# Side-chain swaps in a minibinder against an HD domain-containing protein

The target is an HD domain-containing protein from Eubacteriales.

Target sequence: MDRQYTRIDSVRAVLDAALKAIPDEEKKRCAYVHLYGTGQAAAFLSMKRGGDRATAELAEIAGMLHDYAKYIEGGKEEHADRSARYAQVHLKELGEFSEAEIRLVCNAIAAHSSKDTVGSPFDEVLKDADEMQHYFRNPVEEHYFRHERVQQLLREFGIRA

Starting binder sequence: MTKEEIKEFIEEMKKKKRLTPKEFMKLKYLAVETGDEELFDALYELLDEAIEKAKKLKEEEKQ

Backbone model:
């Protein structure tokens, strides 16, 4: 059965090629889990908060690419800004996105490390998805459980932990 | 690369009908690495132009 080809498939190809090249197996595994996991969380949150499917697609892409530079460049400073630059170049190269769509995704990526400020609703989906992925990766760990953003997410979902 | 060298690269690449894979890789690398916003804008425009040229050539090959 042939799957419907979508823009997510194009972004997966770019991301898979970059992650496959990571030589350290532990770092490679962490990158796959976090980037794809944050993408899925962002799509879920976008739709749960009333976003249409087109917006959820862009939220997933933002999550997939939000920490790209962190994993590809070995932890350079300002990884949010550099990840936004990579995303801008990659999304332009793919040729499947309008400039408005590229700006939306890249602005969210650039802002995602500013957890103490409130951005646009789209920006906040990515920030929440990032924290959500960290928490649900290991829900017994206390560090992310104590984050106010995670506590707000648990209340939003009706989860008593 | 200096800012002047990057500007020269941009002008040379604009003249080409098609960029090689190595030239595309260099273009993308410079766009990500530059801290100069004007140079980024120029590199980003060059990338857009190169992609459009590549699409046009691909369509011509189908005909």
């Amino acid at each position: 059965m042939d799957r419907q080809y979508t823009r997510i498939d194009s972004v997966r190809a770019v991301l898979d090629a970059a992650l496959k090249a990571i030589p350290d197996e532990e770092k490679k595994r962490c990158a796959y889990v976090h980037l794809y996991g944050t993408g899925q969380a962002a799509a879920f949150l976008s739709m749960k908060r009333g976003g249409d499917r087109a917006t959820a697609e862009l939220a997933e892409i933002a999550g997939m690419l939000h920490d790209y530079a962190k994993y590809i460049e070995g932890g350079k400073e300002e990884h949010a800004d550099r990840s936004a630059r990579y995303a801008q170049v990659h999304l332009k190269e793919l040729g499947e996105f309008s400039e408005a769509e590229i700006r939306l995704v890249c602005n969210a990526i650039a802002a995602h490390s500013s957890k103490d400020t409130v951005g646009s609703p789209f920006d906040e989906v990515l920030k929440d998805a990032d924290e959500m992925q960290h928490y649900f990766r290991n829900p017994v760990e206390e560090h992310y459980f104590r984050h106010e953003r995670v506590q707000q997410l648990l209340r939003e979902f009706g989860i008593r932990a | 690369m200096t800012k002047e060298e990057i500007k020269e690269f941009i002008e040379e690449m604009k003249k080409k009908k098609r960029l090689t894979p190595k030239e595309f890789m260099k273009l993308k690398y410079l766009a990500v690495e530059t801290g100069d916003e004007e140079l980024f804008d120029a590199l980003y425009e060059l990338l857009d132009e190169a992609i459009e040229k590549a699409k046009k050539l691909k369509e011509e090959e189908k005909q």

Every structure and binding effect described here is computed rather than measured.

## Round 1: Gly35→Lys

The swap is Gly35→Lys, and its predicted consequence is better binding. Gly35 sits in a binder loop and has no steady contact with the target, whereas lysine just reaches the target's Glu78. A positive charge near that carboxylate may help, although so light a touch is a thin explanation. This variant becomes the template, the best design so far, on which the next swap is made.

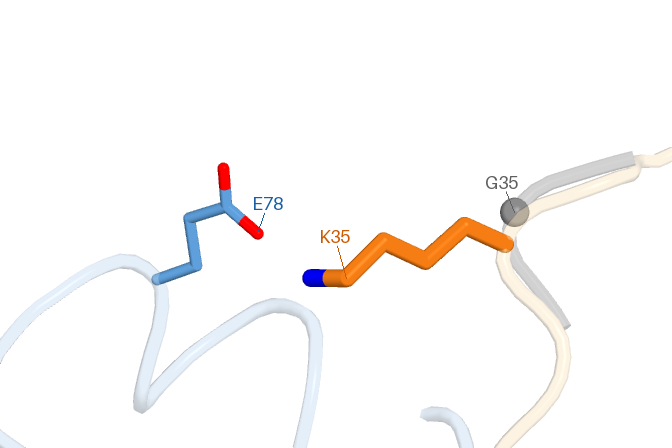
Gly35→Lys beside the target's Glu78, with the old residue in gray, the new one in orange and the target's in blue. These views use one predicted model apiece and draw its polar contacts as dashes; the text counts only contacts that most of the models share.

## Round 2: Leu47→Phe

Predicted affinity for Leu47→Phe shows a steep decline from the template. Leu47, in the binder's third helix, rests against the target's Val89 and Lys92. Phenylalanine keeps these neighbors and adds Glu93, but elsewhere binder Glu33 loses its salt bridge to target Arg82, and binder Tyr44 its packing against target Glu99. The ring is probably too bulky to fit without disturbing other contacts. Leu47 stays.

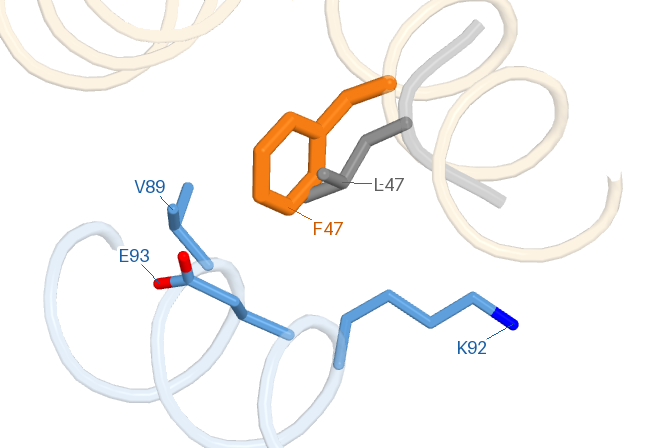
Leu47→Phe with the target's Val89, Lys92 and Glu93.

## Round 3: Asp48→Gly

Owing to Asp48→Gly, the complex is predicted to strengthen. Asp48, in the third helix, lies against the target's Lys92 and forms a salt bridge with it, while glycine hardly meets that lysine. In exchange, binder Leu47 gains packing against target Glu93, and binder Lys55 recovers the starting design's hydrogen bond to the backbone of target Gly95. Exposed salt bridges are often worth little, and giving this one up may let the helix settle better. Gly48 joins the template.

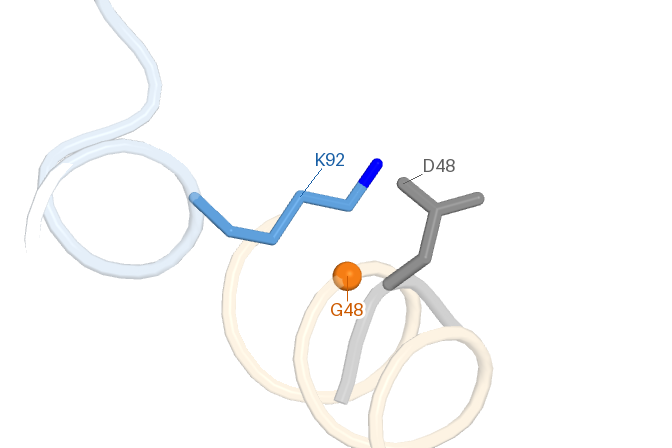
Asp48→Gly next to the target's Lys92.

## Round 4: Ala31→Phe

After Ala31→Phe, the modelled interface is far less stable. Ala31, in the binder's second helix, hydrogen-bonds through its backbone to the target's Arg85. Phenylalanine keeps that bond and presses against target Arg85, Gln88 and Val89. Other contacts appear too, including a salt bridge from binder Lys35 to target Glu78.

However, binder Val32 loses its backbone hydrogen bond to target Arg82 and its contact with Val89, and binder Lys28 no longer rests on target Glu93. The ring seems to wedge the helix out of place, so added contacts need not mean a better fit. Ala31 stays.

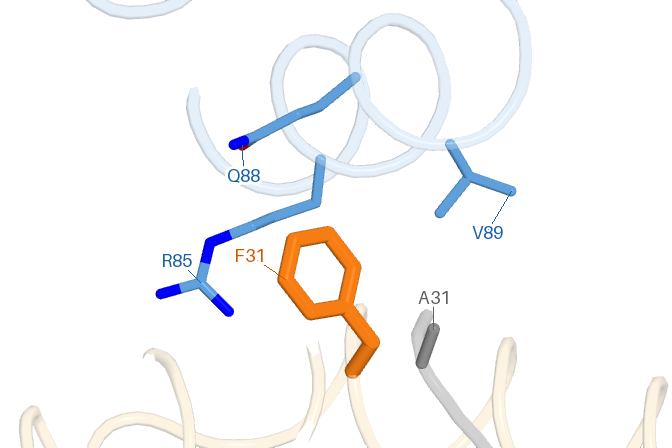
Ala31→Phe with the target's Arg85, Gln88 and Val89.

## Round 5: Thr34→Asp

The Thr34→Asp variant shows reduced predicted binding. With either residue, this binder loop position makes a backbone hydrogen bond to the target's Arg85. Aspartate gains no salt bridge with that arginine, and farther away binder Leu47 loses its packing against target Glu93. A change in the loop's shape might be transmitted to the third helix, but the local contacts do not explain the decline. The template keeps Thr34.

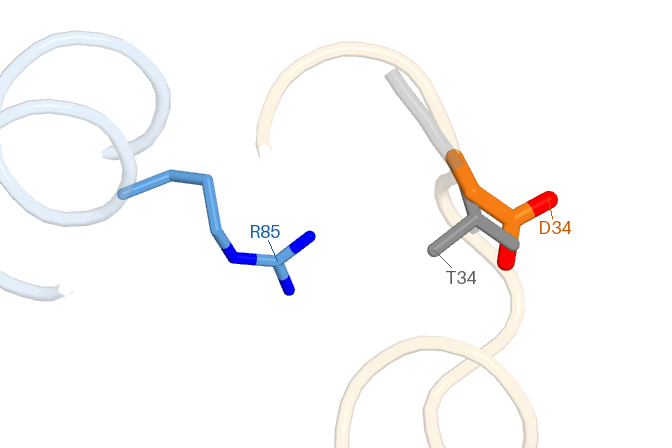
Thr34→Asp beside the target's Arg85.

## Round 6: Lys55→Arg

The swap here is Lys55→Arg, and predicted binding holds about level. Lys55, in the third helix, donates a hydrogen bond to the backbone of Gly95 in a target loop. Arginine retains the positive charge but only brushes that glycine, which suggests that the bond itself contributes little. With nothing gained, Lys55 remains.

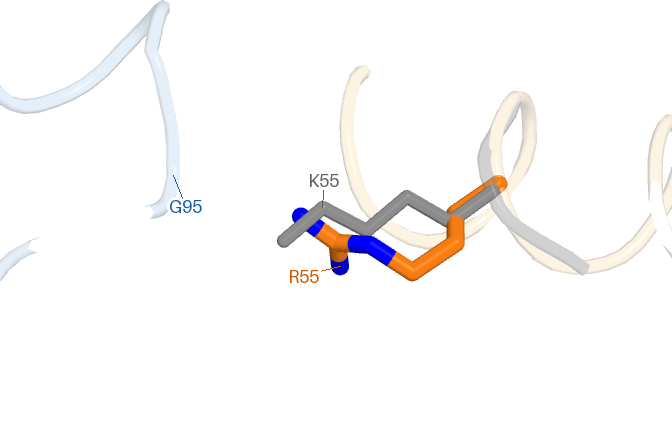
Lys55→Arg near the target's Gly95.

## Round 7: Tyr44→Asp

Computed affinity for Tyr44→Asp falls far below the template's. From the third helix, Tyr44 lies against the target's Gln88, Lys92 and Glu99 and hydrogen-bonds to that glutamate. With aspartate, the binder cannot be placed reliably on the target. The likely cause is that a short acid removes a broad packing surface while bringing negative charge toward target Glu99. Tyr44 stays.

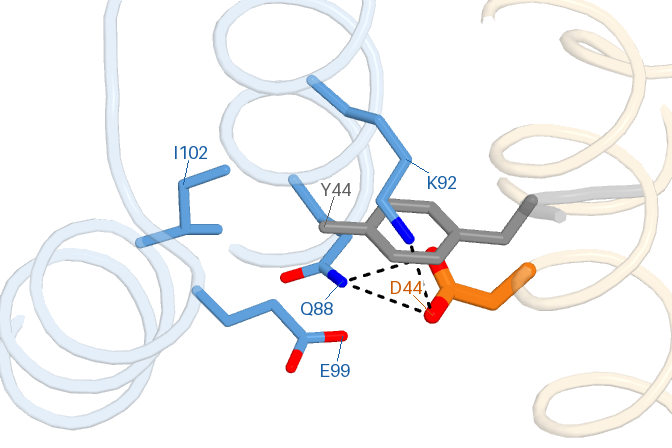
Tyr44→Asp with the target's Gln88, Lys92, Glu99 and Ile102.

## Round 8: Phe40→Pro

With Phe40→Pro, the complex is expected to weaken greatly. Phe40 sits one helical turn before Tyr44 and covers the target's Arg85 and Gln88, whose long side chains and flat end groups suit an aromatic partner. The proline variant yields no trustworthy bound arrangement. Losing the aromatic surface may be enough to account for this, though proline, lacking a backbone amide hydrogen, could also distort the helix. Phe40 is kept.

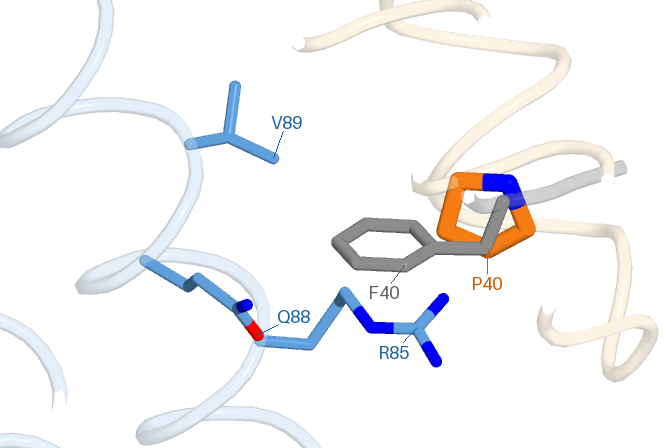
Phe40→Pro laid onto the earlier design's pose, with the target's Arg85, Gln88 and Val89.

## Round 9: Phe24→Lys

The interface after Phe24→Lys is predicted to be more stable. Phe24, in the second helix, has no consistent contact with the target, and lysine only grazes the target's Glu93. Replacing a hydrophobic ring with a positive charge near a glutamate may improve the electrostatic match, much as proposed in round 1, but the faint contact leaves this uncertain. Lys24 joins Lys35 and Gly48 in the template.

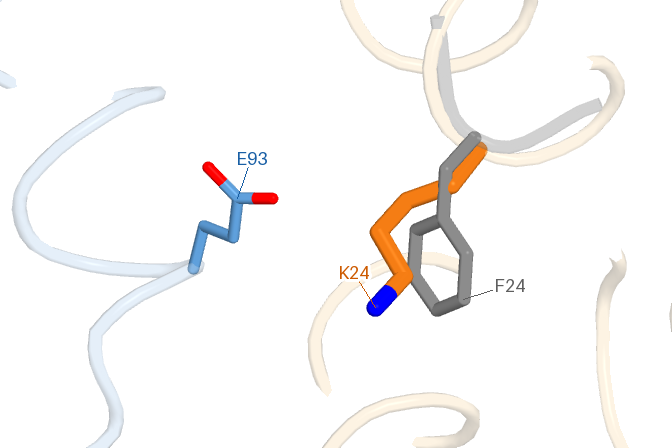
Phe24→Lys near the target's Glu93.

## Round 10: Tyr44→Asp

Made on the updated template, the Tyr44→Asp variant again shows greatly reduced predicted binding. The swap removes the ring that lies across the target's Gln88, Lys92 and Glu99, along with the hydroxyl that bonds to Glu99, and no dependable model of the complex emerges. The benefit of binder Lys24 evidently cannot offset this loss. Tyr44 remains.

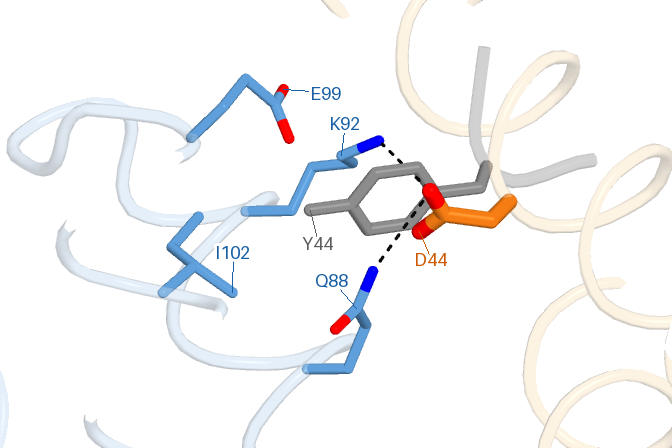
Tyr44→Asp among the target's Gln88, Lys92, Glu99 and Ile102.

## Round 11: Leu47→Ile

For Leu47→Ile, the computed result is that binding holds. In the current template Leu47 nestles against the target's Lys92 and Glu93, and isoleucine does the same. Both target residues are charged at their tips but have hydrocarbon stems that a nonpolar side chain can lean on. Together with round 2, this suggests that the position tolerates different branching more readily than added bulk. Leu47 is retained.

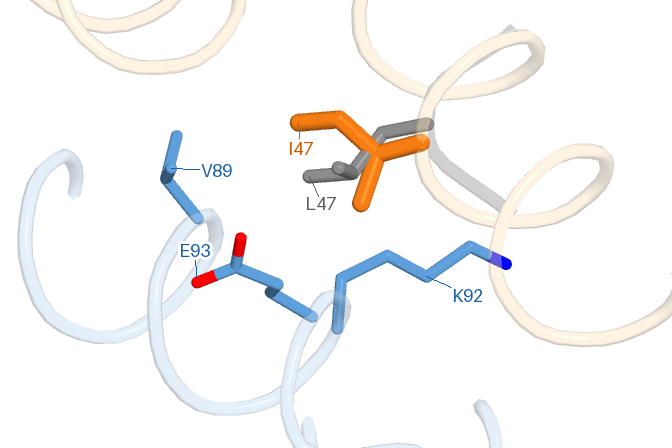
Leu47→Ile with the target's Val89, Lys92 and Glu93.

## Round 12: Gly48→Asp

Expected affinity for Gly48→Asp declines from the template. This swap reverses round 3, replacing glycine's marginal contact with the target's Lys92 by packing and a salt bridge. Those contacts look favorable and do not explain the result, though the cost of stripping water from the charges may exceed what their pairing returns. The preference for glycine appears both with and without binder Lys24, and Gly48 stays.

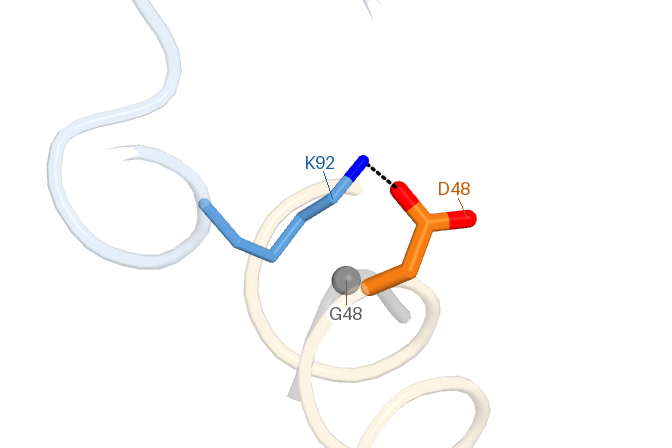
Gly48→Asp next to the target's Lys92.

## Round 13: Glu33→Asp

With Glu33→Asp, the modelled complex stays about as strong as before. At the end of the second helix, Glu33 forms a salt bridge with the target's Arg82 but also lies near the target's negatively charged Glu73. The shorter aspartate scarcely reaches Arg82 and no longer sits close to Glu73, so lost attraction and relieved repulsion may cancel. The template keeps Glu33.

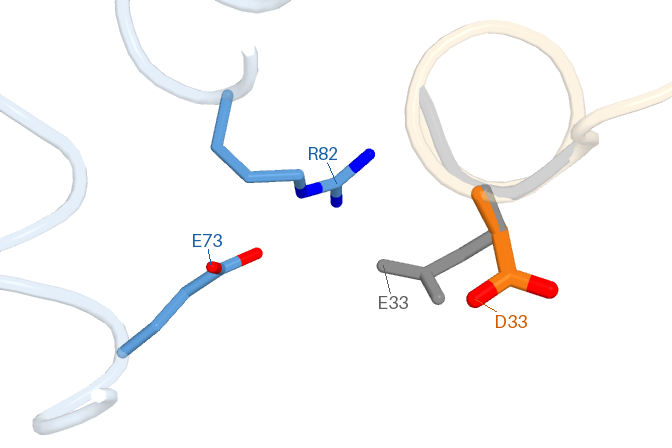
Glu33→Asp with the target's Glu73 and Arg82.

## Round 14: Glu37→Gln

After Glu37→Gln, the interface is predicted to be about as stable as before. Glu37, early in the third helix, makes a salt bridge with the target's Arg85. Glutamine is similar in size but neutral, and forms no lasting target contact. The bridge therefore seems to add little, perhaps because water competes well for both charges. Glu37 stays.

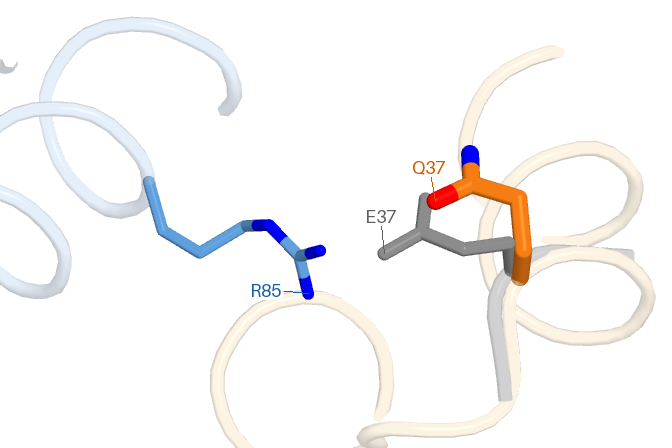
Glu37→Gln beside the target's Arg85.

## Round 15: Tyr44→Met

The Tyr44→Met variant shows reduced binding in the prediction. Methionine preserves tyrosine's packing against the target's Gln88 and Lys92 and adds Val89, but neither rests on Glu99 nor hydrogen-bonds to it. A flexible nonpolar chain apparently does part of the job, which would explain why it costs less than aspartate. Ring and hydroxyl disappear together, so this swap cannot separate their roles. Tyr44 is kept.

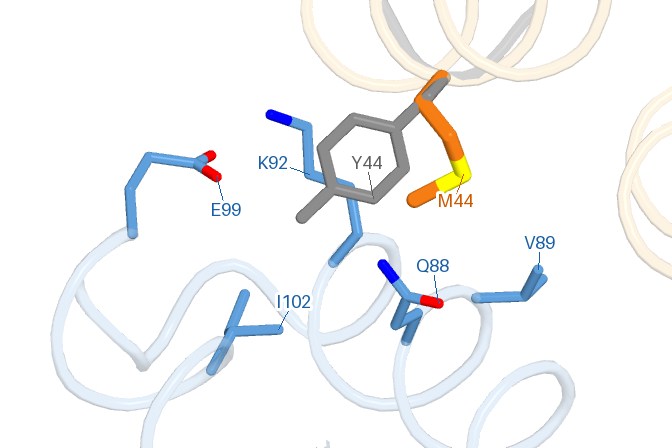
Tyr44→Met with the target's Gln88, Val89, Lys92, Glu99 and Ile102.

## Round 16: Glu37→Asp

The swap is Glu37→Asp, and computed binding is essentially unchanged. Aspartate keeps the negative charge on a shorter arm, giving up the salt bridge to the target's Arg85 without finding another steady partner. This agrees with round 14: whether charge or reach is taken away, the bridge appears dispensable. Glu37 remains in the template.

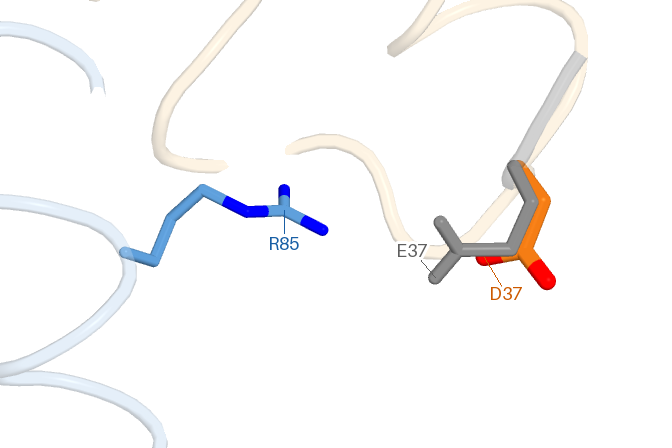
Glu37→Asp near the target's Arg85.

## Round 17: Phe40→Ile

Predicted affinity for Phe40→Ile drops far below the template's. Phenylalanine lies over the target's Arg85 and Gln88, whereas the isoleucine variant has no convincing placement on the target. Isoleucine is hydrophobic and much more at home in a helix than proline, yet both fare badly. The simplest inference is that this site needs the reach and flat face of the ring. Phe40 stays.

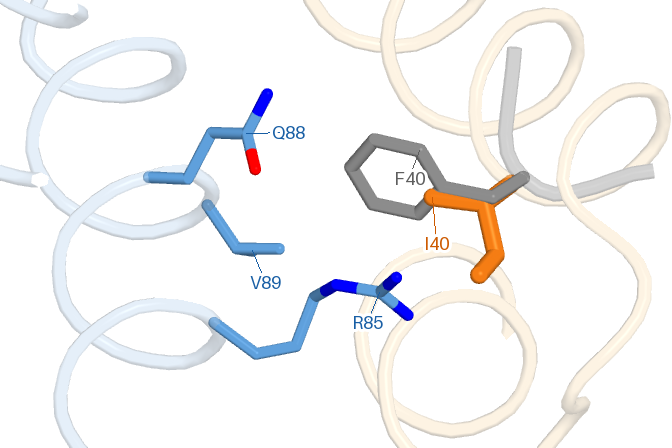
Phe40→Ile laid onto the earlier design's pose, with the target's Arg85, Gln88 and Val89.

## Round 18: Tyr44→Phe

Owing to Tyr44→Phe, the complex is predicted to weaken. Only the hydroxyl is removed. The ring still meets the target's Gln88 and Lys92, but both the packing and the hydrogen bond to Glu99 vanish. Methionine loses the same contacts, which supports the inference that the link to target Glu99 matters in its own right. Tyr44 is retained.

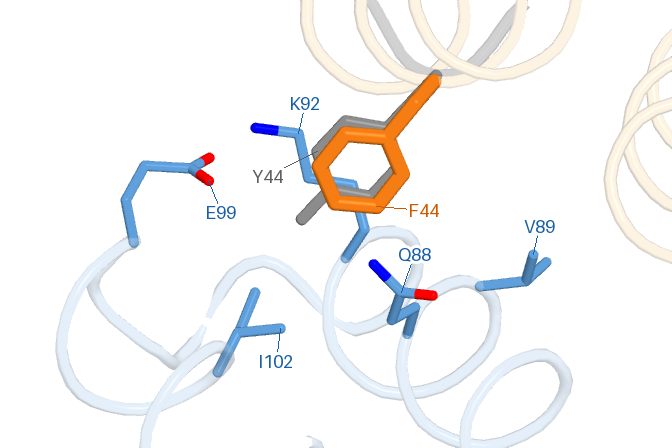
Tyr44→Phe with the target's Gln88, Val89, Lys92, Glu99 and Ile102.

## The resulting design

The best design is the template from round 9, which carries Phe24→Lys, Gly35→Lys and Asp48→Gly. It is predicted to bind far better than the starting binder, and its interface is modelled with confidence.

Final binder sequence: MTKEEIKEFIEEMKKKKRLTPKEKMKLKYLAVETKDEELFDALYELLGEAIEKAKKLKEEEKQ

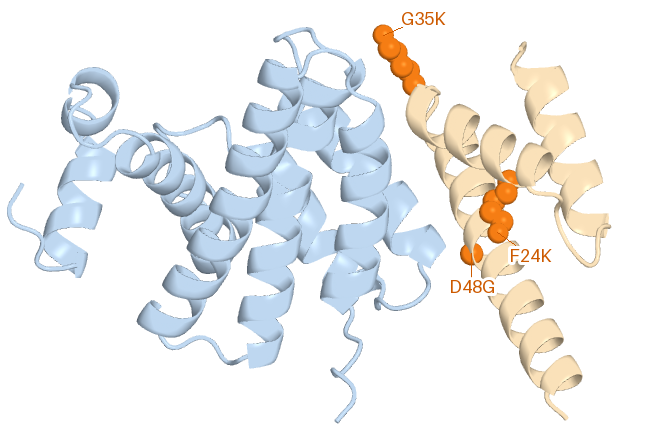
The whole final complex, with the target in pale blue, the binder in pale orange and the side chains that differ from the start as orange spheres.

## What this target wants from a binder

The predictions favor aromatic anchors laid against the target helix that runs through Arg85, Gln88 and Lys92. Binder position 40 does best with phenylalanine, and position 44 with tyrosine, whose hydroxyl reaches target Glu99. Position 47 suits a medium aliphatic side chain, either leucine or isoleucine. A small residue at 31 appears to leave room for the backbone of binder residues 31, 32 and 34 to hydrogen-bond with target Arg82 and Arg85. Binder Lys28, Val32 and Ile51 add packing, though no swap tests them.

Around this core, the predictions favor lysines at 24 and 35, near target Glu93 and Glu78 respectively, and glycine over aspartate at 48. Conservative swaps at 33, 37 and 55 make little difference, even when a salt bridge or hydrogen bond is lost.

They argue most strongly against phenylalanine at 31 or 47, proline or isoleucine at 40, and aspartate at 44. Aspartate at 34 and the loss of the hydroxyl at 44 carry smaller predicted costs but are also best avoided.